The target is the Immunity protein 12 domain-containing protein from Apibacter adventoris.

Target sequence: MDIYLNSAFGGESKAKNTLFSLNIVIRKSLKKVFNDFHIEKVKEIEFYLGFNGDLTKYKETSGIYSPRYSSKKESFVVNIIFDDTKWGDNQIENKRIFITELETYFFDAGVILNNKLKKIKIEFNLNEYKARIKKALYNV

Starting binder: MKIKNFDSLSEKDRKVIEEIVEMLEEARKKGDKDGYSVFNSVFEFGVENGLKSSIVFEVFSEFREE

Co-folded model of the target and the binder:
Amino acid sequence: MDIYLNSAFGGESKAKNTLFSLNIVIRKSLKKVFNDFHIEKVKEIEFYLGFNGDLTKYKETSGIYSPRYSSKKESFVVNIIFDDTKWGDNQIENKRIFITELETYFFDAGVILNNKLKKIKIEFNLNEYKARIKKALYNV
Amino acid sequence: MKIKNFDSLSEKDRKVIEEIVEMLEEARKKGDKDGYSVFNSVFEFGVENGLKSSIVFEVFSEFREE
Repeated sequence: MDIYLNSAFGGESKAKNTLFSLNIVIRKSLKKVFNDFHIEKVKEIEFYLGFNGDLTKYKETSGIYSPRYSSKKESFVVNIIFDDTKWGDNQIENKRIFITELETYFFDAGVILNNKLKKIKIEFNLNEYKARIKKALYNV
Repeated sequence: MKIKNFDSLSEKDRKVIEEIVEMLEEARKKGDKDGYSVFNSVFEFGVENGLKSSIVFEVFSEFREE
């Protein structure tokens, strides 16, 4: 199963400097860990991550937005808005915050996908998916 | 493509969305049906022109469903 990770930065987001190399590492780890993981009628999952540094200006909250499953395309698309307003100059702490939040959102995405697949009578090993997410994000 | 509450958006916001759709349509013509290659440019353009990130994501998601 293919997993894609794409990040975008707008406004006065400071996340770009923290995430440039980290996004590459995470994408490669997801590809490796999920290479032999299969879900019926799911060829790919695409994660789109948004960082803009101005959530309070627009009265937005962080979270998953507009998740879409297409049985015709066999794809699941997840859009995630991150709250990077609290990210400071400590890159180790910024990375820890990001990985913790990413794990939570990837788990939530798995629950959403599981619920959508149940409607078409497809079984999804949610526990194995979650274990693989943890392995990919923490290198074990 | 149908954006919920599109008519309640300002004229400026609607024009920004129209430009985003043009960027996505151009990418589709070049073989990127889902707009993957222009996601960064689309998101940055929308947010810098005053759109909520959630609206940019809604436009992107509606575009993919076509």

All structures and changes in binding described here were computed, and none was measured.

The first variant put tryptophan in place of Phe43, a residue of the binder's second helix that lay against target Ala8, Phe9, Gly50 and Phe51. Predicted affinity increased, making this the reference, the design on which further substitutions were made. Tryptophan kept those contacts and added a hydrogen bond to the backbone of target Phe51. Its indole probably suited the site by combining a broad aromatic face with a donor that phenylalanine lacks.

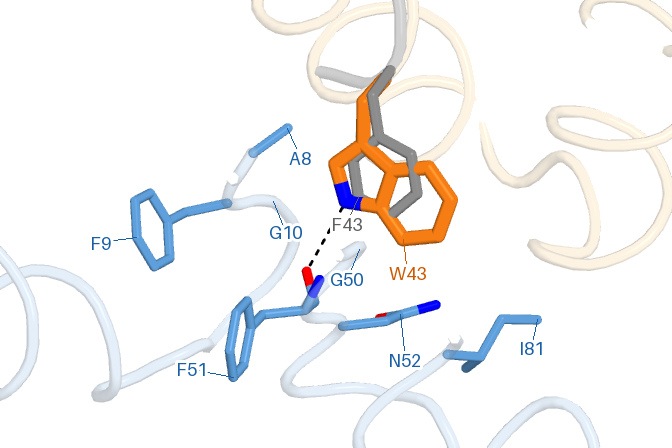
Tryptophan (orange) in place of Phe43 (gray), with target residues including Ala8, Phe9, Gly50 and Phe51 in blue. Each close-up shows one of several predicted models, with close polar atoms joined by dashes; a bond that most other predictions lack is treated as absent in the text.

Next came two loop substitutions, glutamate in place of Tyr36 and alanine in place of Lys52. The tyrosine had rested on target Asn6 and Tyr48, with a backbone hydrogen bond to Asn6, while the lysine touched target Glu60. The pair badly underperformed in silico, and no reliable binding pose emerged. Either change could have been responsible.

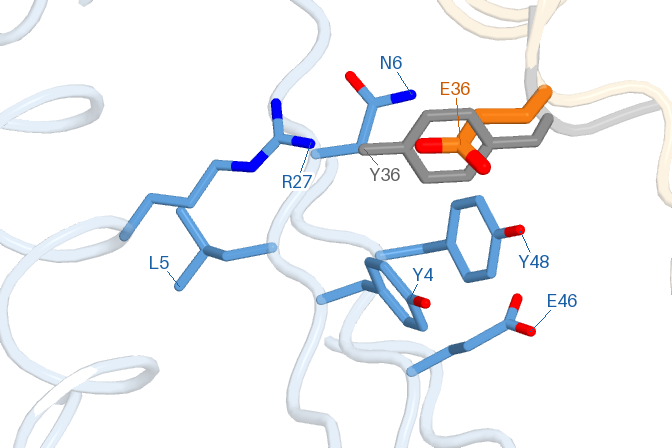
Glutamate in place of Tyr36, overlaid on the reference pose near target Asn6, Glu46 and Tyr48.

The third helix received serine in place of Glu58, which grazed target Ser66, and phenylalanine in place of Glu62, which formed a salt bridge with target Arg68. Predicted affinity decreased sharply, leaving the binder's placement uncertain. Losing the charge pair was a plausible cause, though neither substitution was tested alone.

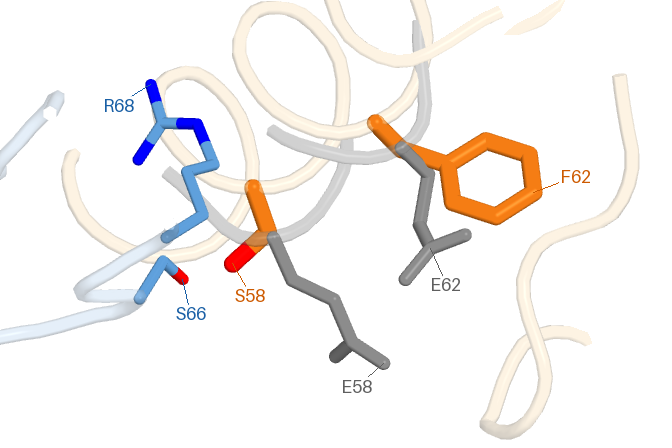
Serine in place of Glu58 and phenylalanine in place of Glu62, beside target Ser66 and Arg68.

Histidine was tried in place of Ser61, a third-helix residue that only brushed target Ser66, Arg68 and Asn79. This variant underperformed the reference in silico. Histidine reached target Tyr48 and hydrogen-bonded to Asn79, but binder Asp34 lost its salt bridge to target Lys73, and binder Tyr36 its backbone hydrogen bond to target Asn6. The larger side chain may have shifted the binder, gaining local contacts at the expense of distant ones.

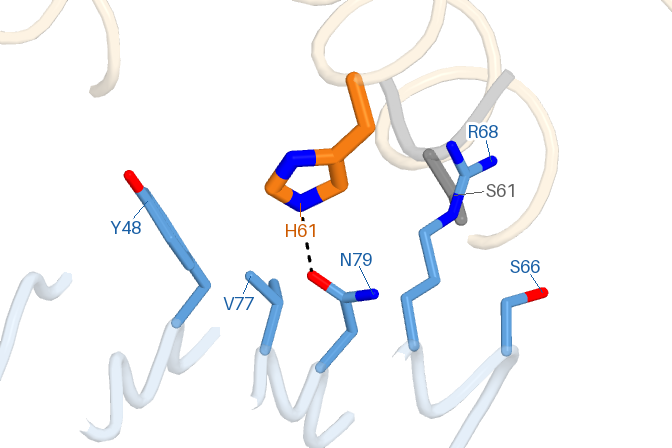
Histidine in place of Ser61, among target Tyr48, Ser66, Arg68 and Asn79.

Glutamate in place of Tyr36, the loop contact with target Asn6 and Tyr48, was then paired with glutamine in place of Asn49, a second-helix residue with no stable target partner. The result was a large decrease in predicted affinity, with no dependable model of the complex. Suspicion fell on position 36, the only one of the two at the interface.

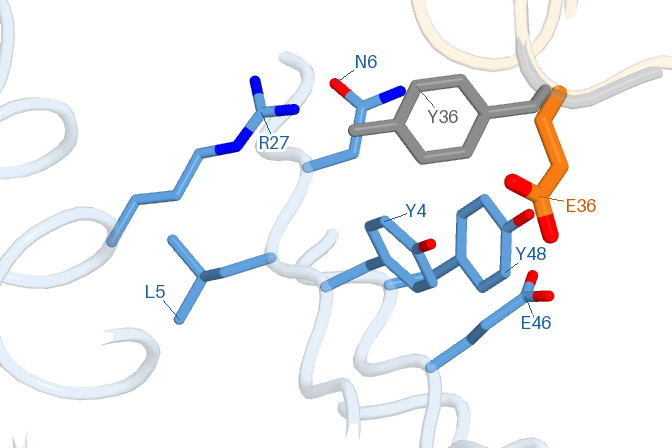
Glutamate in place of Tyr36, superimposed on the reference beside target Tyr4, Asn6 and Tyr48.

Another variant combined aspartate in place of Glu26, which made no lasting target contact from the first helix, with alanine in place of Lys52, which leaned on target Glu60. Predicted affinity decreased. Alanine hardly reached Glu60, and a new hydrogen bond from binder Tyr36 to the backbone of target Leu5 did not compensate. The lost packing may have mattered, as may aspartate's weaker tendency to form helices.

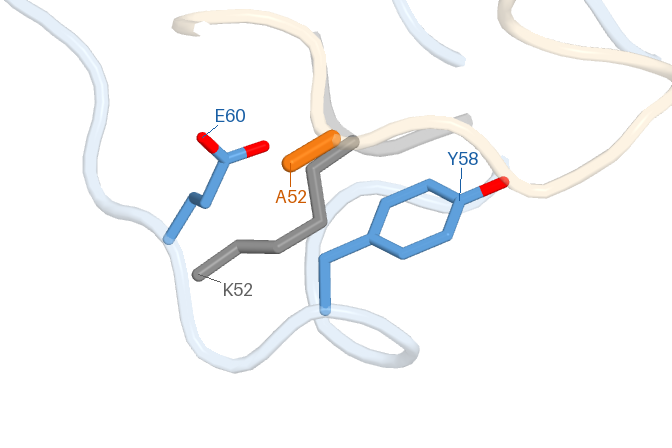
Alanine in place of Lys52, near target Tyr58 and Glu60.

Glutamate in place of Tyr36 was also tested alone, removing the ring that sat on target Asn6 and Tyr48. It underperformed by a wide margin in silico and gave no trustworthy pose. This substitution was therefore enough to account for both earlier losses that included it. A likely reason was repulsion between the new carboxylate and nearby target Glu46.

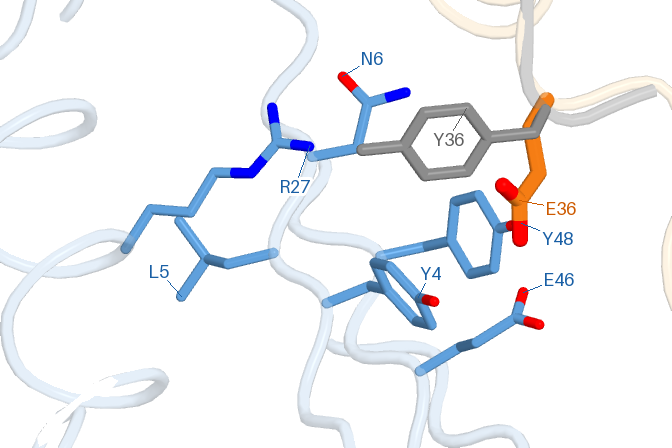
Glutamate in place of Tyr36, laid onto the reference pose by target Asn6, Arg27, Glu46 and Tyr48.

Glutamine went in place of Phe57, whose ring projected from the third helix onto target Tyr48, Gly50, Asn79, Ile80 and Ile81. Predicted affinity fell steeply, and the binder could not be placed with confidence. A flexible, polar amide was presumably a poor cover for this largely nonpolar patch on the target's strands.

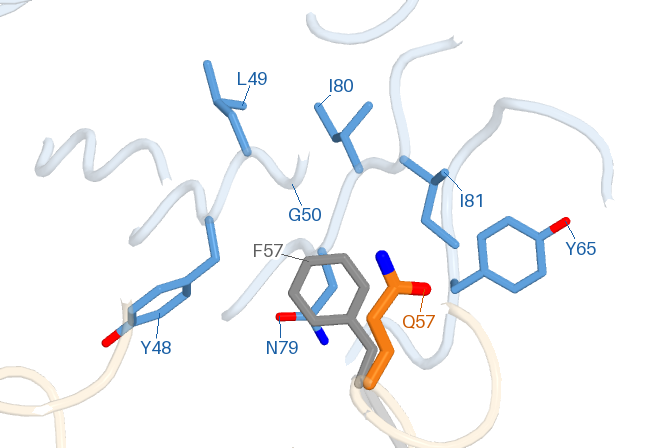
Glutamine in place of Phe57, overlaid on the reference pose against target Tyr48, Gly50, Asn79 and Ile81.

The next variant carried glutamate in place of Tyr36 and lysine in place of Glu62, altering the contact with target Asn6 and Tyr48 and the salt bridge to target Arg68. In silico it greatly underperformed, without a well-defined pose. Lysine might have repelled Arg68, but the substitution at position 36 could explain the result by itself.

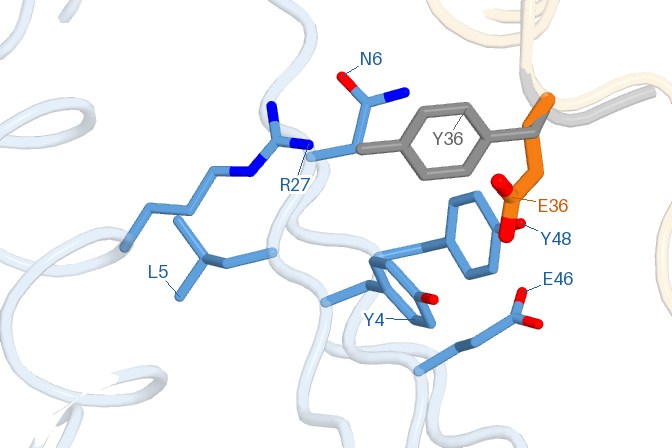
Glutamate in place of Tyr36, set on the reference pose near target Asn6, Glu46 and Tyr48.

Near the end of the third helix, glutamine was put in place of Glu65, which lay against target Arg68 and formed a salt bridge with it. A large decrease in predicted affinity followed, and the binding geometry became uncertain. Because glutamine is nearly the same size as glutamate, the negative charge was probably what counted.

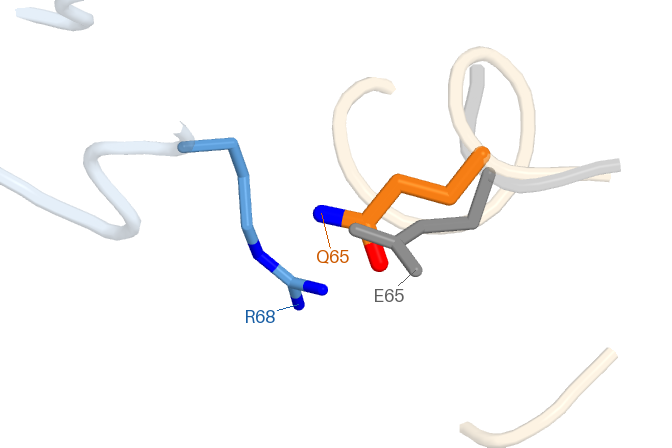
Glutamine in place of Glu65, superimposed on the reference beside target Arg68.

Histidine in place of Arg64 came together with arginine in place of Glu65. Arg64 had touched target Val77 and made a backbone hydrogen bond to target Lys73, while Glu65 paired with target Arg68. The variant underperformed severely in silico and yielded no reliable complex. Setting a positive charge opposite Arg68 was the likelier problem, although the histidine's share could not be separated.

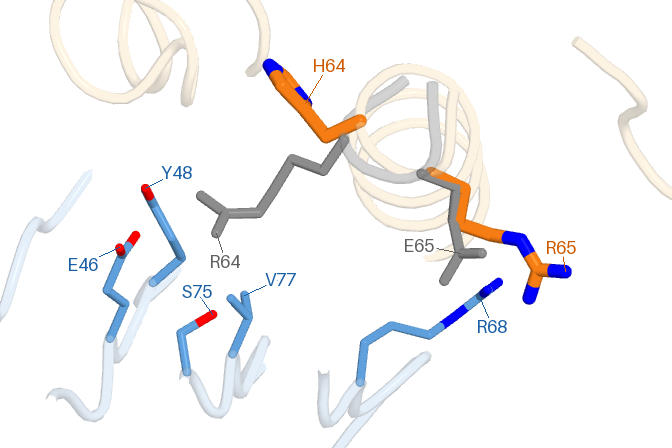
Histidine in place of Arg64 and arginine in place of Glu65, on the reference pose near target Arg68 and Val77.

The same helix then took arginine in place of Ser61, which skimmed target Ser66, Arg68 and Asn79, and phenylalanine in place of Arg64, which contacted target Lys73 and Val77. Predicted affinity decreased greatly, with no convincing pose. Arginine may have crowded the site or repelled target Arg68, but the phenylalanine could also have contributed.

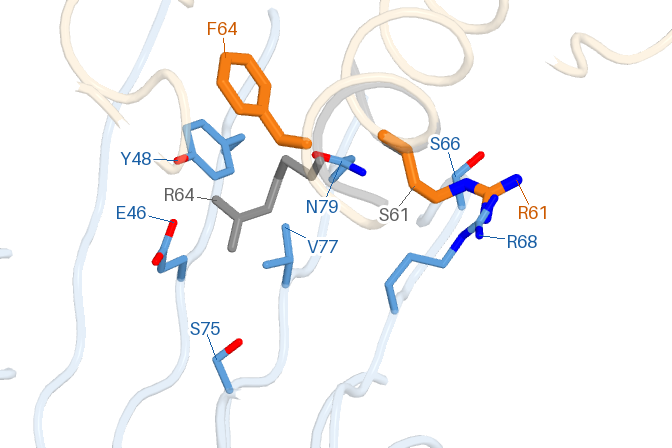
Arginine in place of Ser61 and phenylalanine in place of Arg64, on the reference pose by target Tyr48, Arg68 and Asn79.

Threonine in place of Phe57 changed the residue covering target Tyr48, Gly50 and Asn79 through Ile81. This variant fell far below the reference in silico, and its position on the target was unresolved. Like glutamine, threonine probably offered too little nonpolar surface, and its branched side chain is also less suited to a helix.

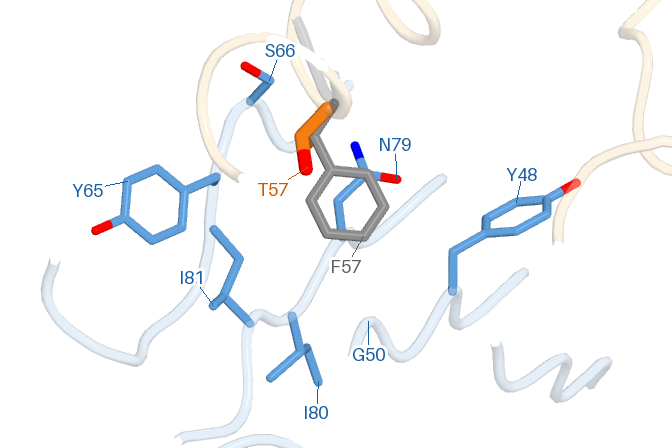
Threonine in place of Phe57, overlaid on the reference near target Tyr48, Asn79 and Ile81.

Methionine in place of Trp43 was combined with lysine in place of Ser53. The tryptophan had covered target Ala8, Phe9, Gly50 and Phe51. The serine, at the start of the third helix, had hydrogen-bonded to target Asn52 and Glu60 and touched Ile81. Predicted affinity dropped markedly. Methionine retained only the Ala8 contact, while lysine packed against target Phe51, Asn52 and Ile81 and bonded to the backbone of the first two. Losing the indole plausibly outweighed those gains, though neither change was isolated.

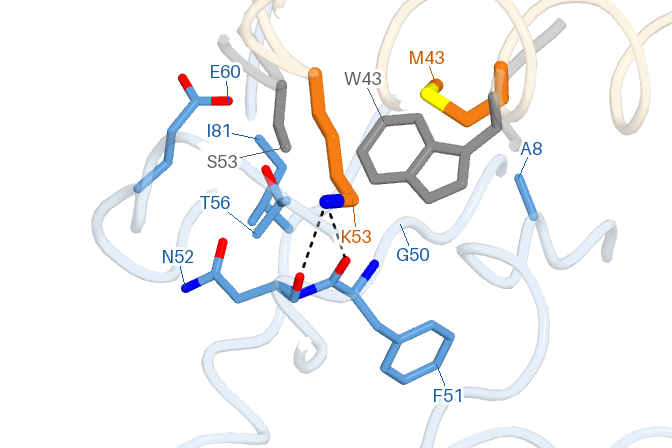
Methionine in place of Trp43 and lysine in place of Ser53, with target Ala8, Phe51, Asn52 and Ile81.

In the second helix, leucine was tried in place of Phe39, which spanned target Asn6, Ser7, Ala8, Tyr48 and Leu49. The variant heavily underperformed in silico and had no credible pose. Since leucine is also hydrophobic, the site seemed to need the reach or flat shape of the ring.

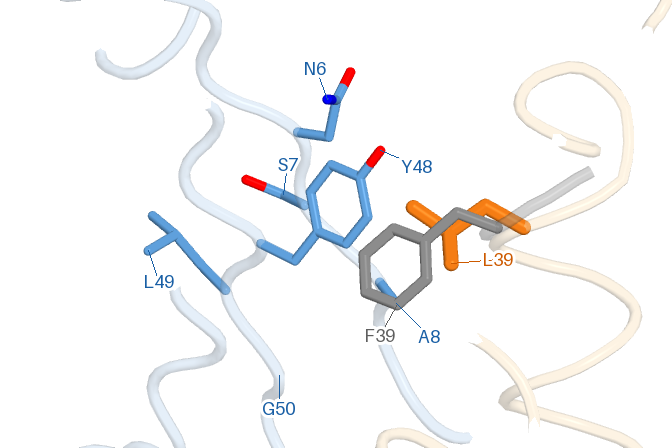
Leucine in place of Phe39, laid onto the reference pose by target Asn6, Ser7, Ala8 and Tyr48.

Glutamine in place of Tyr36 was paired with proline in place of Ser53. The tyrosine had contacted target Asn6 and Tyr48, and the serine target Asn52, Glu60 and Ile81. This variant outperformed in silico and became the reference. Glutamine stayed against target Tyr48 and hydrogen-bonded to Glu46, suggesting that glutamate's problem here had been its charge. Proline gave up the serine's hydrogen bonds but nestled against target Thr56, Glu60 and Ile81, at a helix start where its rigid ring is usually tolerated. Binder Val47 moved from target Gly10 and Asn52 to Thr56, and binder Glu48 met target Leu55. Neither substitution could be credited alone.

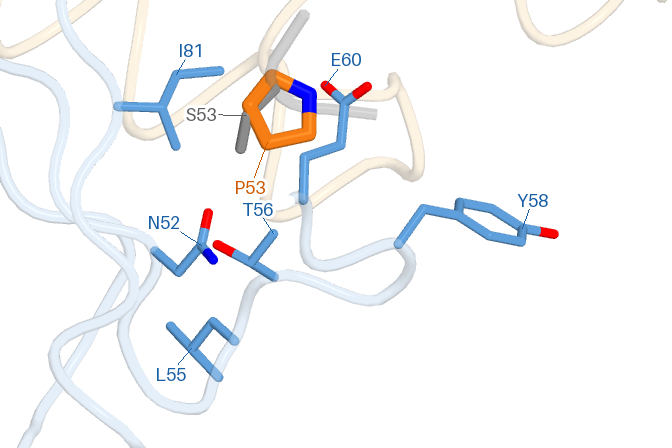
Proline in place of Ser53, among target Asn52, Thr56, Glu60 and Ile81.

Glutamine was then placed at two positions: in place of Asn40, which touched target Ala8 from the second helix, and in place of Arg64, which now lay on target Tyr48 and kept its backbone hydrogen bond to Lys73. Predicted affinity increased, and both substitutions were kept. Binder Gln40 held the Ala8 contact and hydrogen-bonded to the backbone of target Phe9, probably thanks to its extra length. Binder Gln64 bonded to Tyr48 while retaining the Lys73 link. Elsewhere, binder Gln36 gained a hydrogen bond to target Asn6, and binder Ser61 lost one to target Asn79. Either new amide, or both, may have supplied the benefit.

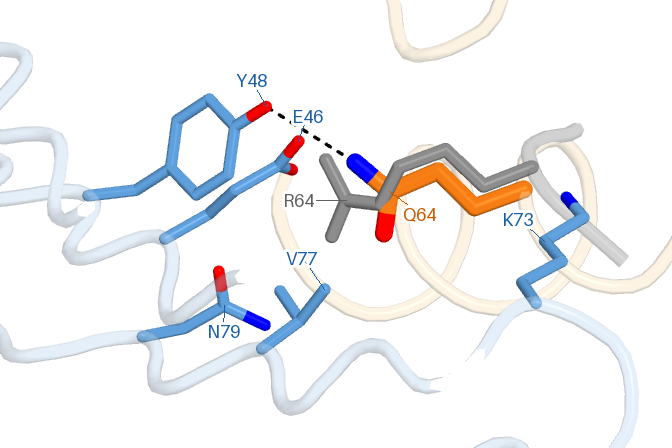
Glutamine in place of Arg64, near target Glu46, Tyr48 and Lys73.

That variant was the best overall, carrying Gln36, Gln40, Trp43, Pro53 and Gln64. It far outperformed the starting binder in silico, with a confidently modelled interface.

Final binder: MKIKNFDSLSEKDRKVIEEIVEMLEEARKKGDKDGQSVFQSVWEFGVENGLKPSIVFEVFSEFQEE

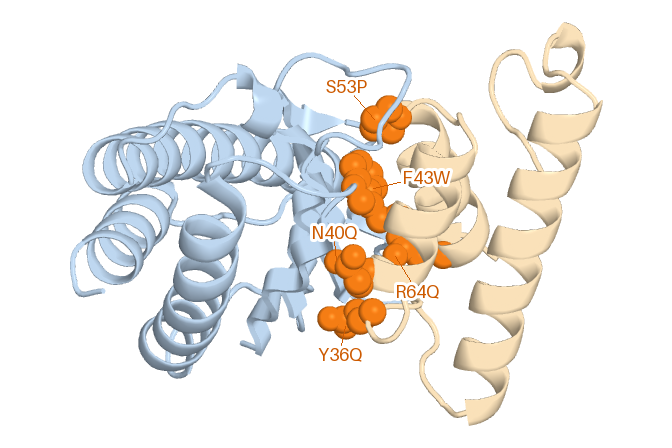
The final complex, with the target pale blue, the binder pale orange and side chains that differ from the start as orange spheres.

Against this target, the predictions favored an aromatic core on the binder: Phe39 over target Asn6 to Ala8, Trp43 bonded to the backbone of target Phe51, and Phe57 over target Tyr48 and Ile81. They also favored a negative charge at binder position 65, opposite target Arg68, and possibly at position 62. Around that core, they favored neutral hydrogen-bonding glutamines at binder positions 36, 40 and 64 and proline at 53, although these were only tested in pairs. The changes to avoid, by the same predictions, were smaller or non-aromatic side chains in the core, glutamate at binder position 36 near target Glu46, loss of the acid at position 65 and, probably, bulky side chains at position 61.